# Shaping a minibinder for an aspartyl protease

The target is an aspartyl protease, with this sequence: MKQIKSLSDKRLIVECTVNGKPAHFLIDTGASVALIAEDKVKKYGLIKGRRFPGTIVGAGGEMKDVYYCNTFANLEGKDISQFLIADISGVRSSIKRETGLEILGIISLPQMKFVGIQIDANDNLIILE

The starting minibinder is: LKKEPGFDLSNLEVKLDKDVFKYEFDDFYWLSFIATTKTGFKLFAYWVSPKDSTSNTHIAELTAFKNMKGVLAFEDAEVEILSKDLVRIRV

In silico complex, binder last:
Amino acid sequence: MKQIKSLSDKRLIVECTVNGKPAHFLIDTGASVALIAEDKVKKYGLIKGRRFPGTIVGAGGEMKDVYYCNTFANLEGKDISQFLIADISGVRSSIKRETGLEILGIISLPQMKFVGIQIDANDNLIILE
Amino acid sequence: LKKEPGFDLSNLEVKLDKDVFKYEFDDFYWLSFIATTKTGFKLFAYWVSPKDSTSNTHIAELTAFKNMKGVLAFEDAEVEILSKDLVRIRV
Repeated sequence: MKQIKSLSDKRLIVECTVNGKPAHFLIDTGASVALIAEDKVKKYGLIKGRRFPGTIVGAGGEMKDVYYCNTFANLEGKDISQFLIADISGVRSSIKRETGLEILGIISLPQMKFVGIQIDANDNLIILE
Repeated sequence: LKKEPGFDLSNLEVKLDKDVFKYEFDDFYWLSFIATTKTGFKLFAYWVSPKDSTSNTHIAELTAFKNMKGVLAFEDAEVEILSKDLVRIRV
């Protein structure tokens, strides 16, 4: 069992490795699907797949132009996958304003359940099983 | 590149790193797996399936990774789910 201190005391943010590069991810239990910022695809050498046929609802309503993404985010030895590529510039701007941090993407509740991630909100910790 | 060790996907049985991951949507499941070959390449595959499907064979997008970098991709890989942690891949 490994404990990871969040990079911010205002939001749960962790550092992962994506294609050999460090990247920040928001841990968001309120998200049903994991996302990666479309405007970062080229910088991280990500593989943008076909258009996703499902409907994704974010904080601002239904999201448009969502694509499959074939990548892993490695968090202290855990491989996290099943991201979609979407325009999350609104969320990224809000997180940057609030925490000063640039995030690449969002890790969702289903992913947390699948890989065995727990939250200690009191101590701002992410716990890997 | 298709002749590199660990890249012969013409008929490969591989053990999954974890169970197949399944996201539920209104009309379909989005499924994926991660597998690691004997030579250390990682395979990521995903597909969608109608919720009432009983098929264990699917057409998937599949990407092979070396050192966490994608080196080969297939749009129409055939994936047969043999058990909860074993799949057969044909490209």

Every structure here, and every gain, loss or tie in binding, is a computational estimate rather than a measurement.

The first candidate makes V48→T on binder strand 4, where valine only grazes the target's P53 and Y68. Here's what the mutation is predicted to do: it leaves affinity about unchanged. Threonine is similar in size and just as peripheral, which may be why its hydroxyl matters little. The starting design remains the running best.

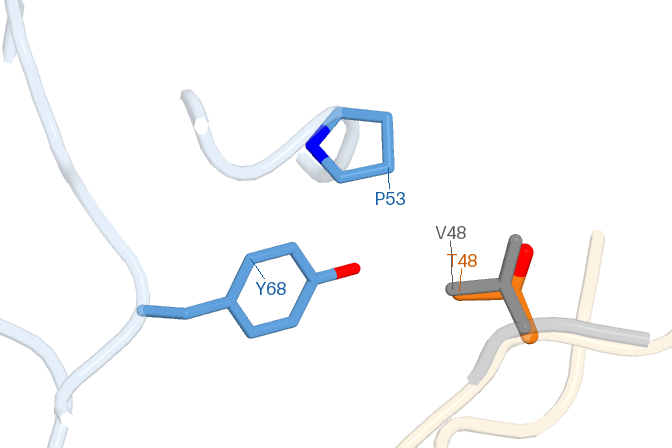
V48→T near target P53 and Y68, with the old side chain gray, the new one orange and target residues blue. Each close-up shows one of several predicted models, with close polar atoms joined by dashes; the text goes by what most predictions agree on, which may be fewer bonds.

Next comes G70→Q on binder strand 6, at the fringe of target I47. Predicted binding resembles that of the running best. Glutamine hardly engages I47 either, so the added side chain apparently finds little to hold. Elsewhere, binder E75 loses its backbone hydrogen bond to target R50.

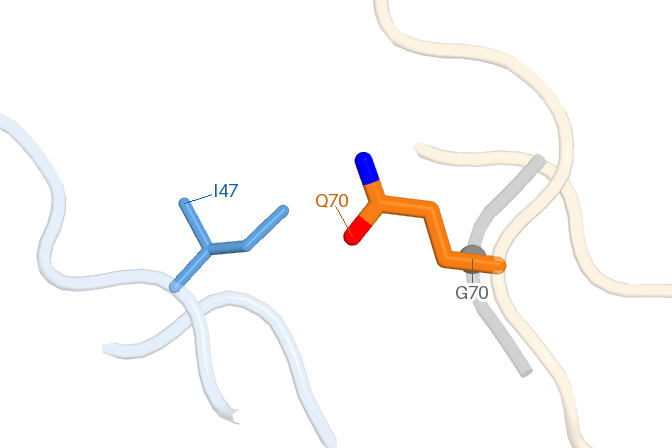
G70→Q beside target I47.

K42→L/F65→K changes two residues that rest on target F72. Binder K42 also forms a salt bridge with target D79, while F65 covers target N70 and T71. In the prediction, the change seems to hurt. Leucine keeps the F72 contact but cannot pair with a charge, lysine finds no steady partner, and binder M68 leaves F72. The lost salt bridge, the thinner cover on F72 or both could be responsible.

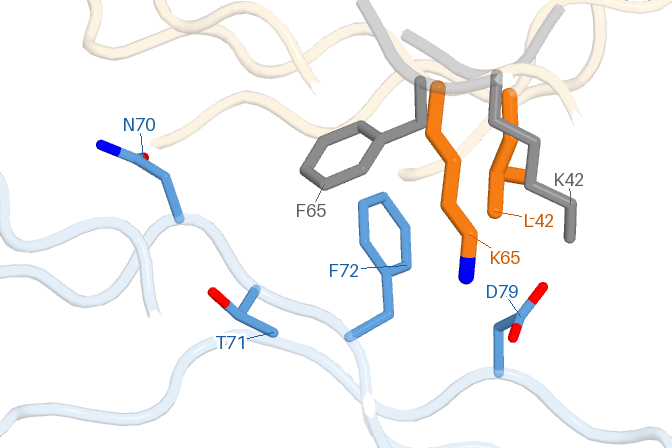
K42→L/F65→K with target N70, T71, F72 and D79.

Y46→D replaces a strand 4 tyrosine lying against target Y68 and N70. Modelled binding of the target remains comparable. The short aspartate reaches only Y68, but binder E61, A73 and E75 pick up contacts nearby, perhaps making up the difference.

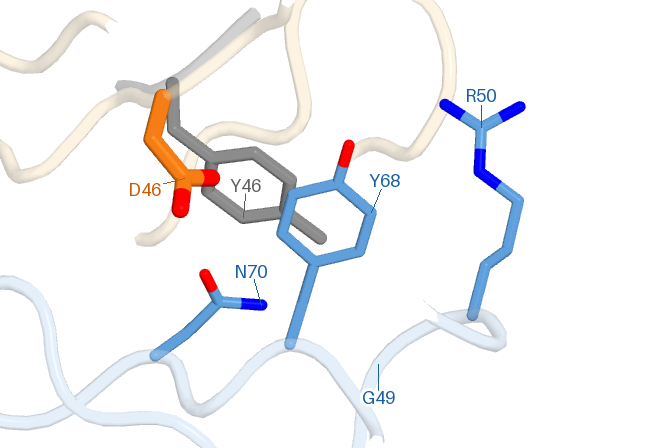
Y46→D among target R50, Y68 and N70.

W30→V shrinks a strand 3 residue that spans target F52, Y68, Q82 and L84. Here's what that does in the model: it keeps affinity roughly level. Valine retains F52 and Y68, while binder Y23 and S32 gain hydrogen bonds to the target. A smaller hydrophobic group may suffice when its neighbors adjust.

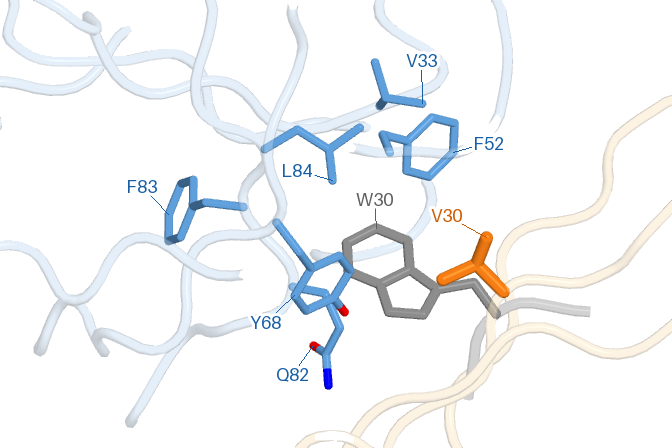
W30→V facing target F52, Y68, Q82 and L84.

In F44→D/E75→D, the strand 4 phenylalanine starts against target N70, F72, S81 and Q82, and the loop glutamate's backbone bonds to target R50. Computed binding is close to that of the running best. Binder D44 keeps F72 and hydrogen-bonds to N70, while D75 nearly lets go of R50. The new polar bonds may offset the lost contacts.

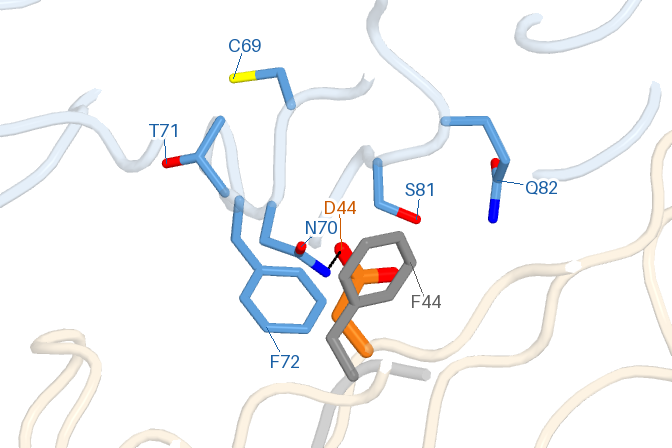
F44→D with target N70, F72, S81 and Q82.

Y46→Q returns to the tyrosine that leans on target Y68 and N70. The change seems to help predicted binding a great deal, and this candidate becomes the running best. Glutamine stays against Y68 and hydrogen-bonds to both N70 and the backbone of target C69, while binder E61 also settles onto Y68. Glutamine is longer than aspartate and can donate as well as accept hydrogen bonds, which probably lets it satisfy partners that the earlier residues missed.

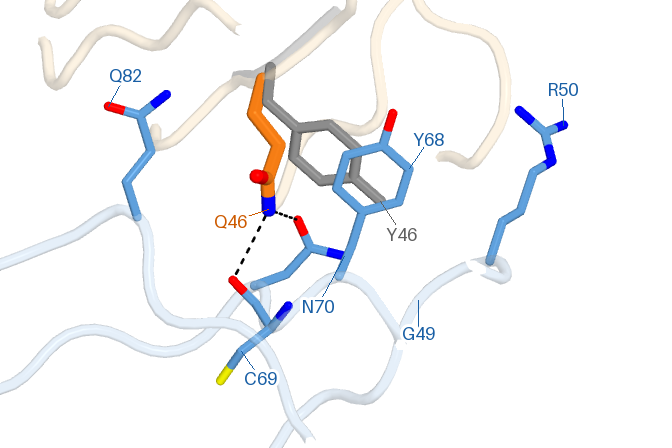
Y46→Q alongside target Y68, C69 and N70.

With Q46 carried forward, T63→H alters a strand 5 threonine that now only brushes target I47 and N70. Predicted binding deteriorates sharply. Histidine presses on both and bonds to the N70 backbone, but binder E61 loses its own hydrogen bond to N70, gaining a backbone one instead, and binder F65 leaves I47. The larger ring may disturb a well-arranged neighborhood.

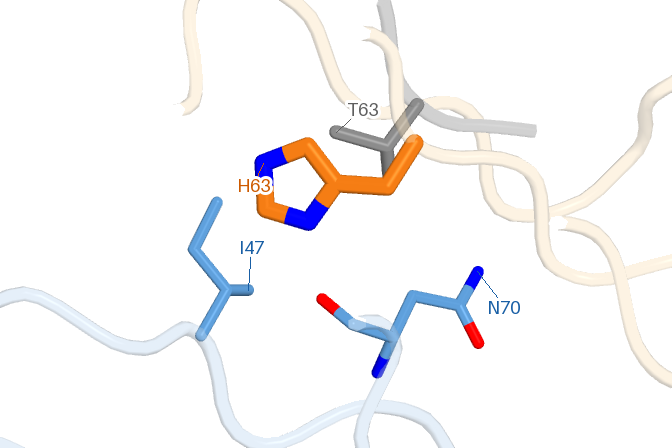
T63→H next to target I47 and N70.

A73→F enlarges a strand 6 alanine with no consistent target contact. Here's the expected effect: affinity stays about where it was. The ring reaches target I47 and N70, but binder F65 loses I47, so one contact may simply replace another.

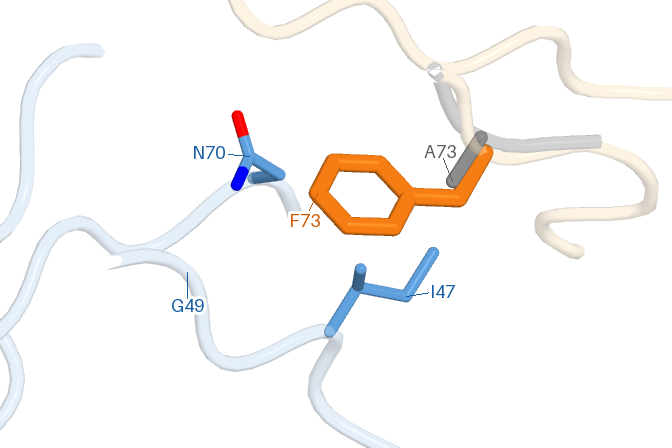
A73→F near target I47, G49 and N70.

Y23→Q swaps a strand 2 tyrosine that touches target V33, Q82 and P110 and hydrogen-bonds to S108. Predicted binding surpasses that of the running best, so Q23 is kept alongside Q46. Glutamine holds P110 and hydrogen-bonds to Q82, as the backbone of binder F21 now does too. A slimmer side chain may let this strand sit better around Q82.

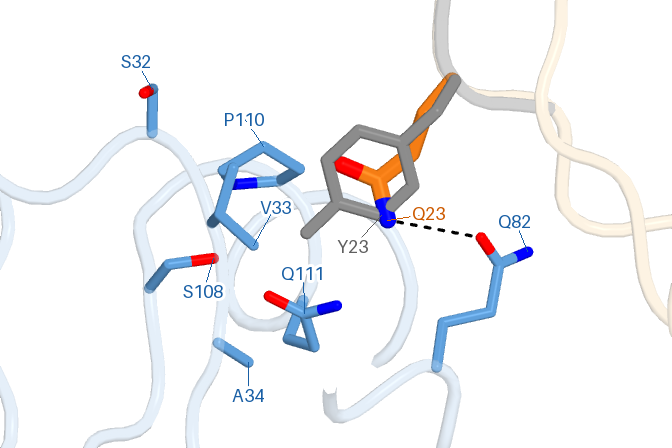
Y23→Q among target V33, Q82, S108 and P110.

Q23→L/F44→Y replaces that glutamine, with its Q82 bond and P110 contact, and the phenylalanine lying on target N70, F72 and S81. The change seems to do little to computed binding. Leucine rests on Q82 and P110, while tyrosine adds target T71 and a bond to the Q82 backbone. Either the mutations offset each other or position 23 depends more on size than on hydrogen bonding.

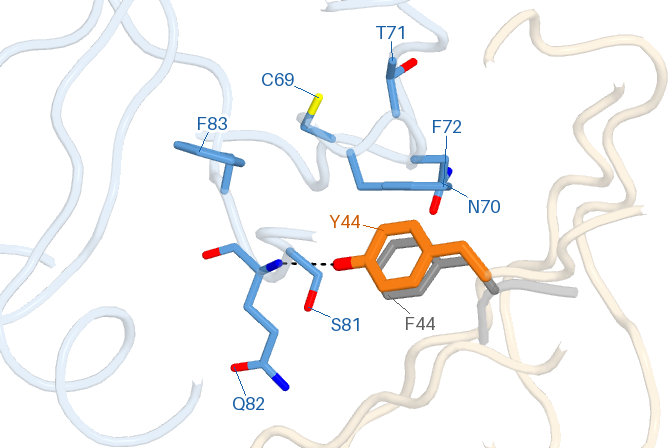
F44→Y with target N70, T71, F72, S81 and Q82.

F21→I/E61→R changes both strands 2 and 5. Binder F21 contacts target Q82, P110, Q111 and F114, while E61 pairs with target R50, bonds to N70 and touches G49 and Y68. Modelled binding weakens. Isoleucine keeps only Q82 and F114, and arginine scarcely meets the target. Repulsion from the positive R50 is a plausible cause, though it cannot be separated from the loss of the aromatic ring.

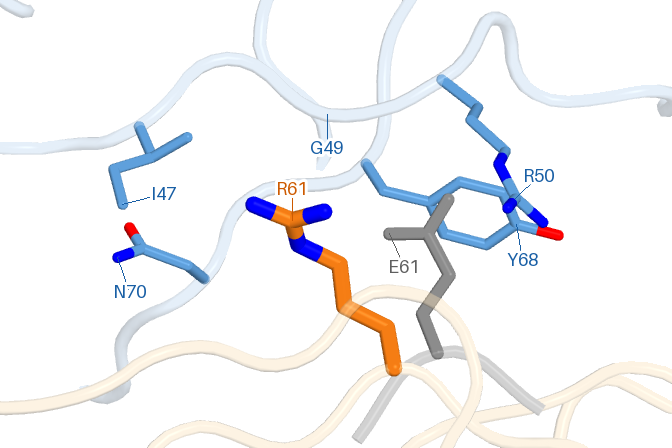
E61→R near target G49, R50, Y68 and N70.

L31→Q/V48→W alters a strand 3 leucine that skims target Q82 and the valine now resting on target F52 and P53. Here's what the pair does to predicted affinity: it leaves it much the same. Glutamine stays marginal and tryptophan touches only P53, suggesting that extra bulk has little to fill here.

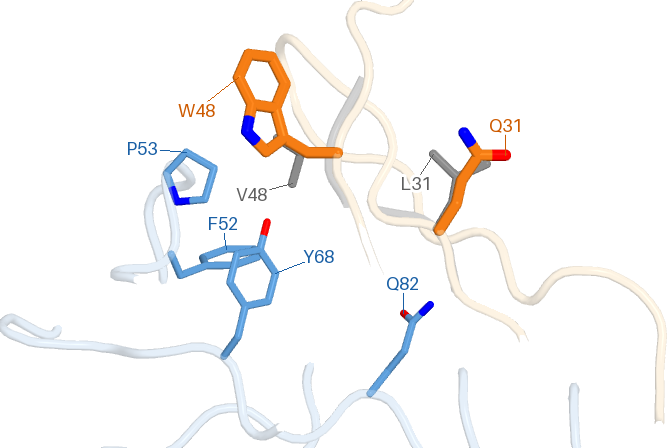
L31→Q/V48→W with target F52, P53, Y68 and Q82.

F21→S/T63→W removes the ring lying across target Q82, P110, Q111 and F114, and enlarges the threonine at the edge of target I47 and N70. Computed binding trails that of the running best. Serine bonds to Q82 and keeps F114 but gives up P110 and Q111, while tryptophan presses on I47 and N70. Both positions featured in earlier declines, so either mutation could be at fault.

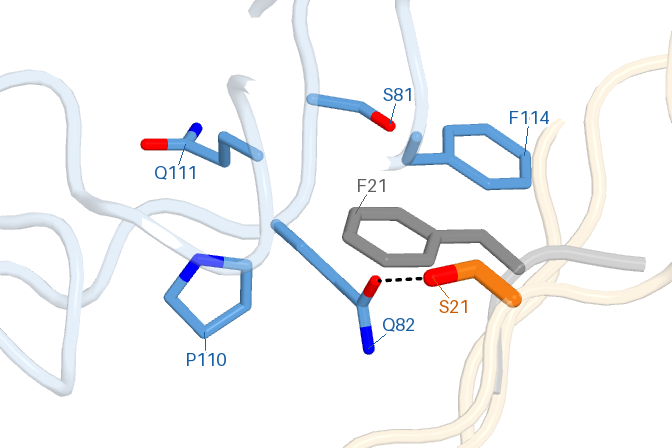
F21→S facing target Q82, P110, Q111 and F114.

E75→K reverses the charge of a loop residue that holds target R50 through a salt bridge and a backbone hydrogen bond. In the model, the change seems to do next to nothing. The backbone bond survives without the salt bridge, which may be dispensable because binder E61 also pairs with R50.

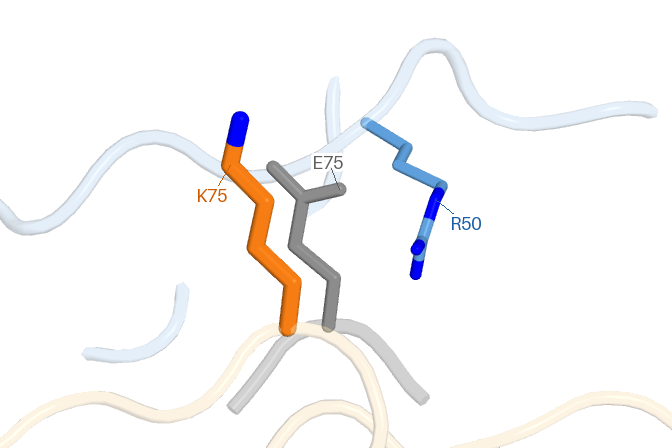
E75→K beside target R50.

F44→L/E75→L replaces the same partner of R50, along with the ring against target N70, F72 and S81. Expected binding stays comparable. Binder L44 touches target N70 and T71, and L75 has no lasting contact. Both positions appear tolerant, in keeping with their earlier variants.

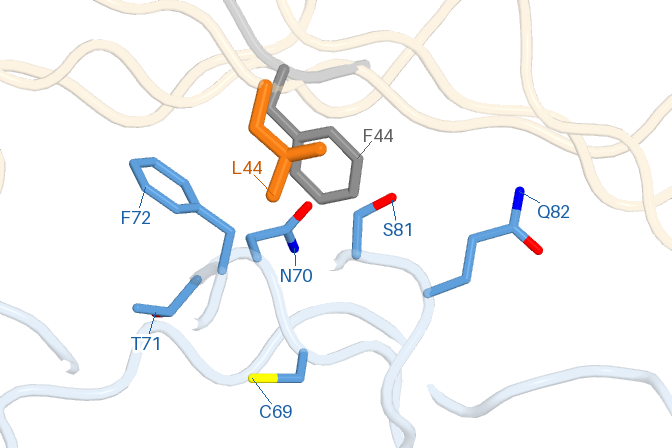
F44→L among target N70, T71, F72 and S81.

F7→L/G70→P changes a loop phenylalanine with no stable target contact and the glycine just within reach of target I47. Here's the predicted result: affinity rises, and both mutations join the running best. Leucine still makes no steady contact, whereas proline nestles against target N19 and I47. That contact and a stiffer backbone make proline the likelier contributor, but neither mutation is tested alone.

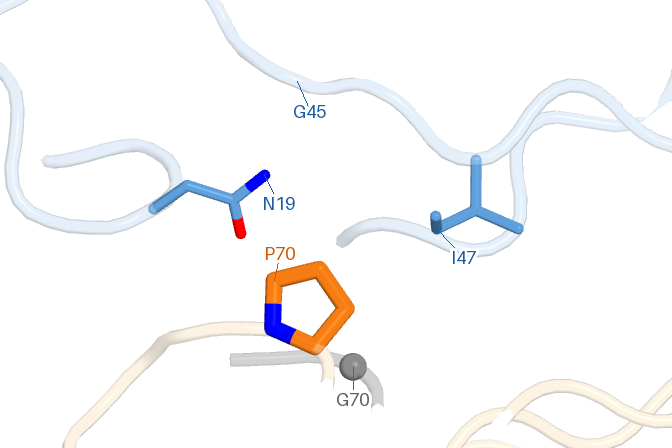
G70→P near target N19, G45 and I47.

Q46→I replaces the glutamine that touches target Y68 and bonds to N70 and the C69 backbone. Predicted binding falls behind that of the running best. Isoleucine keeps Y68, but its side chain cannot hydrogen-bond, and binder F21 and Q23 also lose their bonds to target Q82. This supports the idea that the amide is what matters at position 46.

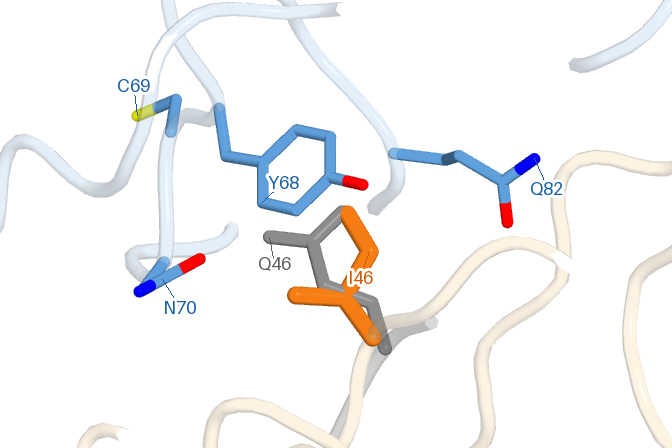
Q46→I with target Y68, C69, N70 and Q82.

The best design overall carries F7→L/Y23→Q/Y46→Q/G70→P. It has a confidently modelled interface and is predicted to bind far better than the start.

Its sequence is: LKKEPGLDLSNLEVKLDKDVFKQEFDDFYWLSFIATTKTGFKLFAQWVSPKDSTSNTHIAELTAFKNMKPVLAFEDAEVEILSKDLVRIRV

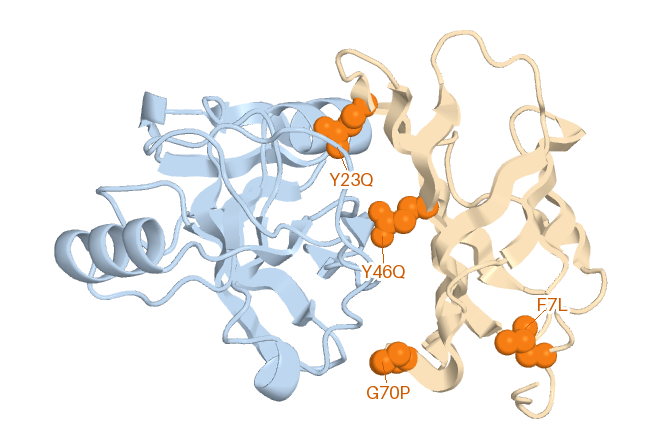
The whole final complex, with the target pale blue, the binder pale orange and side chains that differ from the start as orange spheres.

What the predictions favor most clearly against this target is glutamine at binder position 46, bonding to target N70 and the C69 backbone. At position 23 they prefer glutamine to tyrosine, though leucine is tolerated in the company of Y44. They also favor proline at 70 against target N19 and I47, with the caveat that it arrives together with L7.

Around those positions, the modelled interface rests on aromatic and charged partners. Binder F21 covers target P110, Q111 and F114, F65 lies on target F72, and F25, F28 and W30 gather around target F52. Binder K42 pairs with target D79, and E61 with target R50. Paired mutations suggest keeping the rings at 21 and 65, the positive charge at 42 and the negative charge at 61, without isolating any of them. Positions 25 and 28 are untested.

Binder positions 30, 44, 48, 73 and 75 accept the substitutions tried with little predicted effect. The predictions argue against a bulky ring at 63, a purely hydrophobic side chain at 46 and, less certainly, a smaller residue at 21 or a positive charge at 61.